The target is a bacterial SnoaL-like domain-containing protein, and the sequence used here may represent a single domain of it. Its binding site lies mostly on β-strands, where aliphatic and aromatic side chains sit alongside charged ones, and extends into the adjoining loops.

Target sequence: MSVAVAAAPQKAMPTEALFERYHVGWTSKDPDLIASLHSADTIFLLHDGSPPIEGREALRDHCRTLFATYDFSMIEGRRLYGADYWVFDWTMVLTLPLAGGEAFIAHVDMVDVVMVNAAGEVVSKDVYPDAQAMAAAFARAGIVR

The starting design, a helical minibinder of 63 residues: SKGPDAYFLMMMAEAIARARRLKKKGKEGSDDDPLVQKLAKLSDEDLDDIEAYVREIKAILKQ

Each step mutates the best design so far, called the template. All structures and effects on binding come from computation rather than experiment.

Step 1 introduces p.Leu35Lys, whose predicted binding falls far below the template's. Leu35, in the binder's second helix, rests against target Val87, Asp89 and Val111. The variant cannot be placed reliably on the target, plausibly because a charge suits the two valines poorly, even with an aspartate nearby.

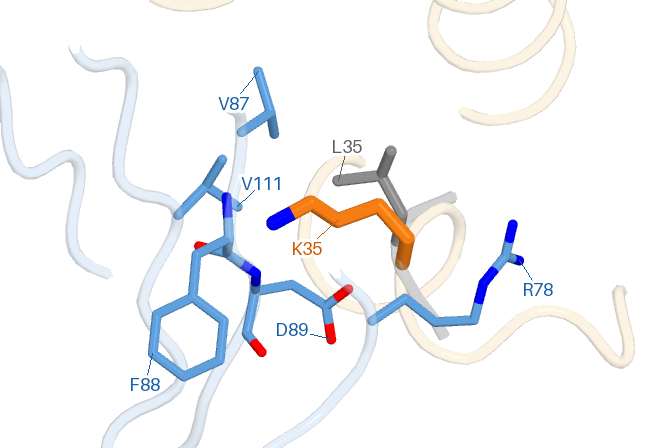
The p.Leu35Lys variant overlaid on the template's pose, with the old side chain gray, the new one orange, and target residues including Val87, Asp89 and Val111 blue. Each close-up shows one of several predicted models, with close polar atoms joined by dashes; the text goes by what most predictions agree on, which may be fewer bonds.

In step 2, p.Leu35Gly + p.Leu42Glu is likely to bind far less avidly than the template. Glycine removes the side chain at position 35, while glutamate puts a charge where the binder's loop residue Leu42 meets target Tyr128. No dependable complex emerges, and either mutation could be responsible.

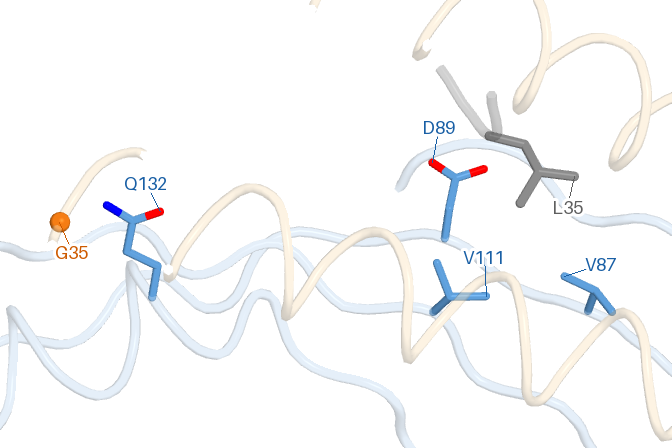
The p.Leu35Gly mutation overlaid on the template's pose, near target Val87, Asp89 and Val111.

One would expect p.Pro4Trp + p.Phe8Ile, step 3, to bind much more weakly than the template. In the binder's first helix, Pro4 only grazes target Tyr81, whereas Phe8 lies against Leu80, Tyr81, Gly82, Tyr85 and Val87. The variant's placement is uncertain, and the effects of the two mutations cannot be separated.

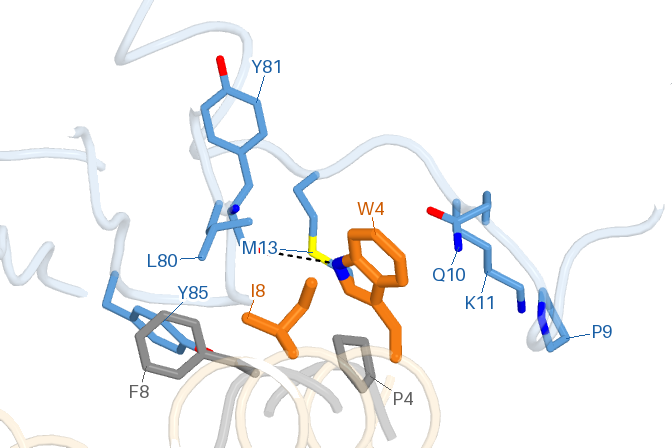
The p.Pro4Trp + p.Phe8Ile mutations with target Met13, Leu80, Tyr81 and Tyr85.

In step 4, p.Lys41Asn + p.Ile50Met underperforms the template in modelled binding. Binder Lys41 forms a salt bridge with target Asp109 and touches Asp130, while Ile50, in the third helix, meets Val113 and Tyr128. Lost charge pairing or altered packing could be responsible, but there is no trustworthy pose to consult.

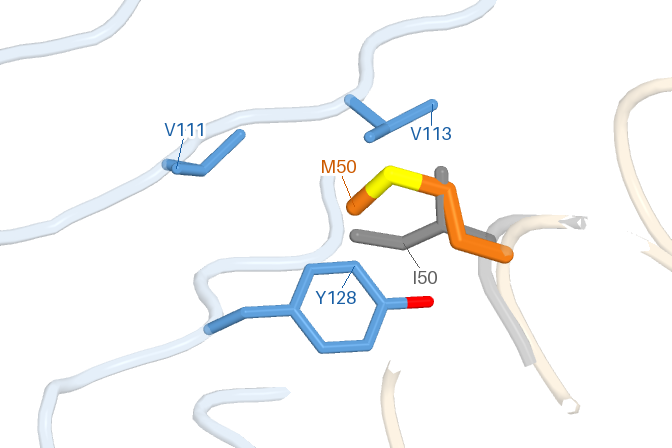
The p.Ile50Met mutation overlaid on the template's pose, beside target Val111, Val113 and Tyr128.

Step 5, p.Asp5Met, is predicted to bind less avidly than the template. Binder Asp5 hydrogen-bonds to the backbone of Ala83 in a target loop. Methionine is a poor substitute for a carboxylate in such a bond, which may explain why the variant has no well-defined binding mode.

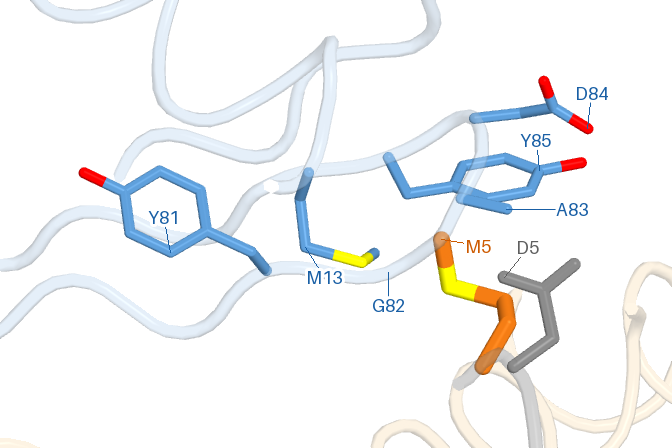
The p.Asp5Met variant overlaid on the template's pose, near target Gly82, Ala83 and Tyr85.

In step 6, one would expect p.Leu35Glu to bind far more weakly than the template. No reliable pose results, but in the original arrangement glutamate would face target Val87 and Val111 and the like charge of Asp89. Since both charge signs fare badly, position 35 appears to need a nonpolar side chain.

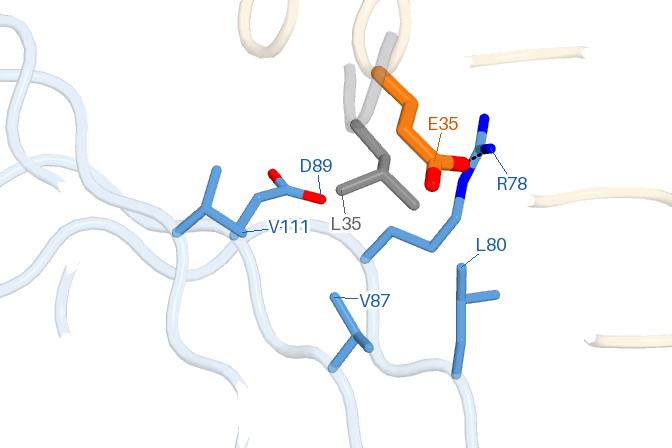
The p.Leu35Glu mutation with target Arg78, Val87, Asp89 and Val111.

Step 7 makes p.Asp33Glu, and computed binding trails the template's by a wide margin. Asp33, in a binder loop, forms a salt bridge with target Arg78. Glutamate keeps the charge but adds a methylene group, and the variant docks unconvincingly, suggesting that reach or loop geometry matters too.

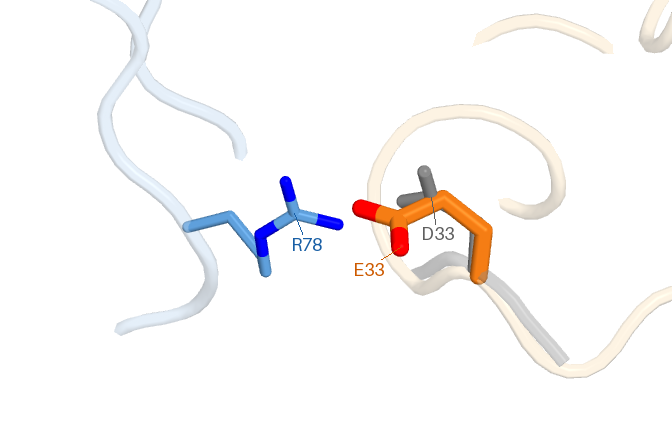
The p.Asp33Glu variant overlaid on the template's pose, beside target Arg78.

In step 8, p.Asp49Val is likely to bind much less avidly than the template. Binder Asp49 lies near the like charge of target Asp126, but also touches and hydrogen-bonds to Tyr128. Valine removes both charge and hydrogen-bonding capacity, and its β-branching suits helices poorly. Without a credible pose, the cause remains open.

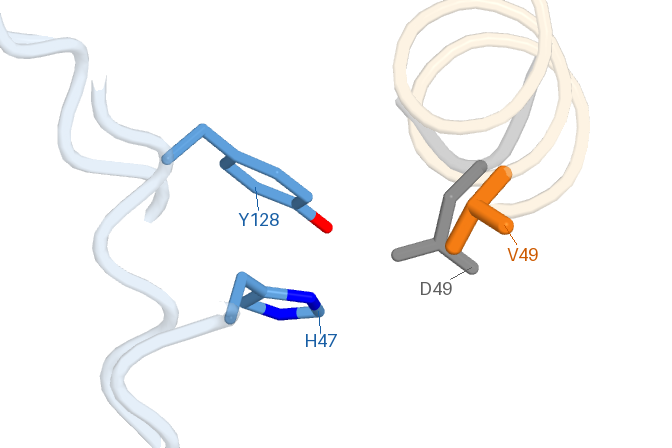
The p.Asp49Val variant overlaid on the template's pose, near target His47 and Tyr128.

Step 9, p.Asp5Leu, would be expected to bind far more weakly than the template. The leucine side chain cannot hydrogen-bond to the backbone of target Ala83, and the complex is again poorly defined. As with methionine, nonpolar bulk seems unable to replace that polar contact.

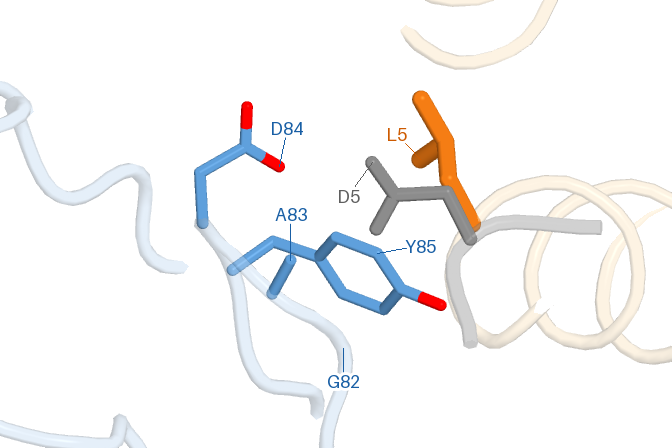
The p.Asp5Leu mutation with target Gly82, Ala83, Asp84 and Tyr85.

In step 10, p.Pro4Gln + p.Tyr53Phe far outperforms the template in predicted binding. Binder Gln4 reaches target Met13 and Gly82, where proline merely brushed Tyr81. Binder Phe53 keeps the tyrosine's contact with Val113 and adds Tyr85 and Met115, as though losing the hydroxyl lets the ring settle into this hydrophobic patch. Binder Asp49 also loses its proximity to Asp126 and its hydrogen bond to Tyr128, so that bond appears dispensable. Neither mutation can be credited alone, and both enter the template.

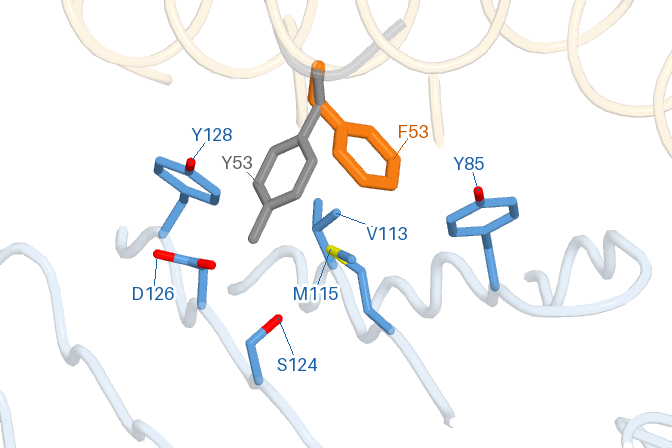
The p.Tyr53Phe mutation with target Tyr85, Val113 and Met115.

Step 11, p.Phe8Tyr, is predicted to bind far less avidly than this new template. Tyrosine retains target Leu80 and Tyr81 but loses Gly82, Tyr85 and Val87. Among other shifts, binder Leu39 parts from Val111 and Ile50 from Val113. The added hydroxyl may be hard to accommodate, disturbing packing farther away.

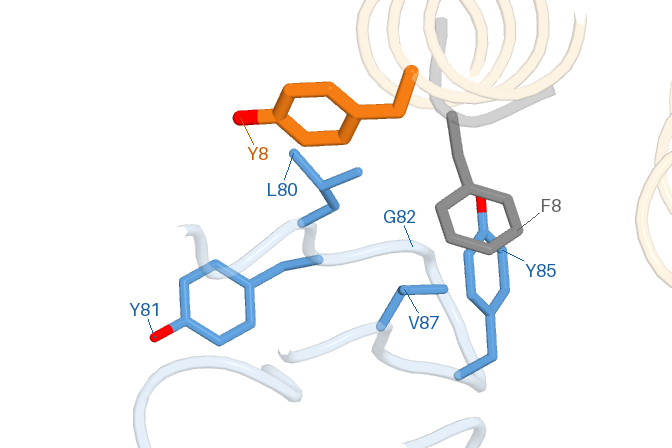
The p.Phe8Tyr mutation with target Leu80, Tyr81, Tyr85 and Val87.

In step 12, one would expect p.Ile57Gln to bind more tightly than the template. Both side chains contact target Tyr85 from the third helix. Elsewhere, binder Asp5, Leu9 and Leu42 gain contacts with target Gly82, Tyr85 and Pro129, respectively, while Gln4 loses Gly82 and Phe8 loses Gly82 and Val87. The benefit may come from this resettling, and Gln57 is carried forward.

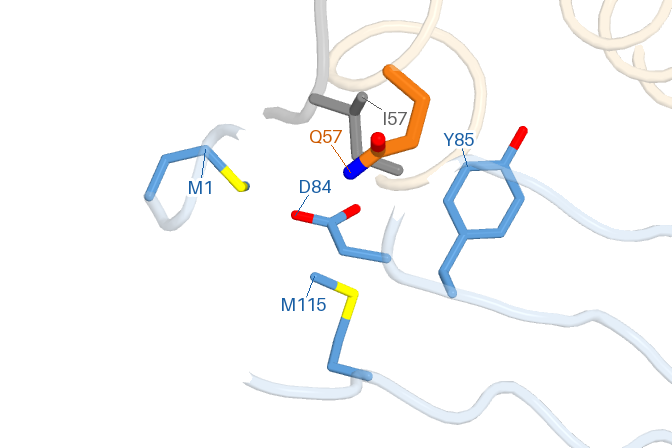
The p.Ile57Gln mutation with target Asp84, Tyr85 and Met115.

Step 13 introduces p.Asp46Trp, which underperforms the template in computed binding. Tryptophan preserves the aspartate's contact with target Tyr128 and adds His47. However, binder Leu42 loses Val111 and Pro129, and Asp5 loses Gly82, so the large ring may cost more packing than it supplies.

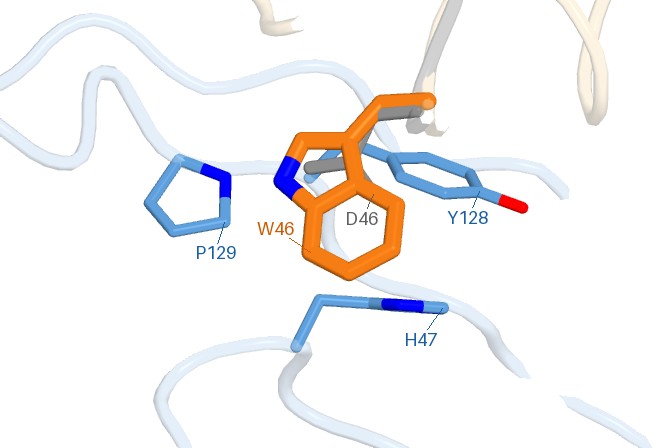
The p.Asp46Trp mutation with target His47, Tyr128 and Pro129.

In step 14, p.Phe53His is likely to bind much less avidly than the template. Histidine keeps target Val113 but loses Tyr85 and Met115, and binder Asp49 returns to its earlier arrangement with Asp126 and Tyr128. The resemblance to Tyr53 suggests that this patch prefers a wholly nonpolar ring.

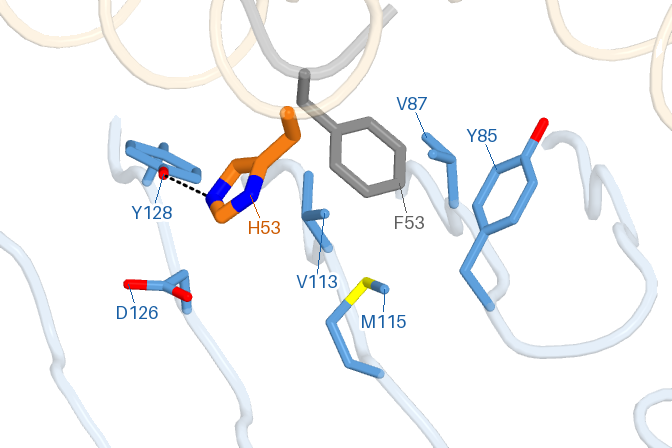
The p.Phe53His mutation with target Tyr85, Val113, Met115 and Asp126.

Step 15, p.Phe8Ala, would be expected to bind more tightly than the template. By now binder Phe8 touches only target Leu80, and alanine keeps that contact. The contacts do not explain the gain, although the ring may have become unnecessary bulk as the interface shifted. Ala8 joins the template.

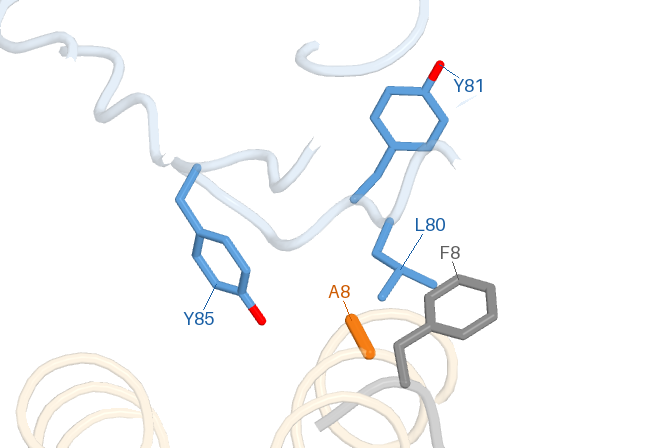
The p.Phe8Ala mutation with target Leu80, Tyr81 and Tyr85.

In step 16, p.Asp5Trp falls far short of the template in modelled binding. Binder Asp5 now hydrogen-bonds to both target Tyr85 and the Ala83 backbone. Tryptophan lies against Met13, Gly82 and Ala83 but makes neither bond, while binder Ala8 leaves Leu80 and Leu39 leaves Val111. Hydrogen bonding again appears more valuable here than bulk.

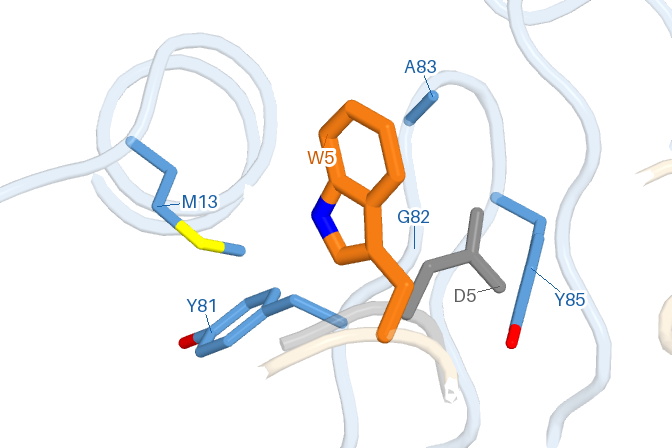
The p.Asp5Trp mutation with target Met13, Gly82, Ala83 and Tyr85.

The best design is therefore p.Pro4Gln + p.Phe8Ala + p.Tyr53Phe + p.Ile57Gln. It is predicted to bind far better than the starting design, and its interface is modelled with confidence.

Final sequence: SKGQDAYALMMMAEAIARARRLKKKGKEGSDDDPLVQKLAKLSDEDLDDIEAFVREQKAILKQ

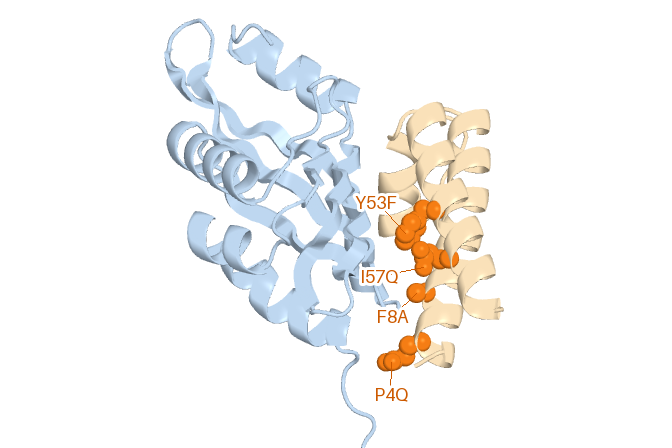
The final complex, with the target pale blue, the binder pale orange, and side chains that differ from the start as orange spheres.

Against this target, the predictions favor nonpolar packing on the strands, supported by well-placed polar contacts. Binder position 53 is best served by phenylalanine against target Tyr85, Val113 and Met115, and position 35 by leucine rather than a charged residue. Binder Met11, Met12, Leu39, Leu42 and Ile50 cover target Leu80, Val87, Val111 and Tyr128, although none is tested alone.

Among polar contacts, the predictions favor binder Asp5 for hydrogen bonds to the Ala83 backbone and Tyr85, Asp33 opposite Arg78, and Asp49 beside Tyr128. Binder Lys38 and Lys41 pair with target Asp89 and Asp109. Glutamine is preferred to isoleucine at position 57 and, in that setting, alanine to phenylalanine at position 8, while the separate value of Gln4 is unknown. The substitutions to avoid are a charge at binder position 35, hydrophobic bulk at 5, tyrosine at 8, glutamate at 33, tryptophan at 46, valine at 49 and histidine at 53.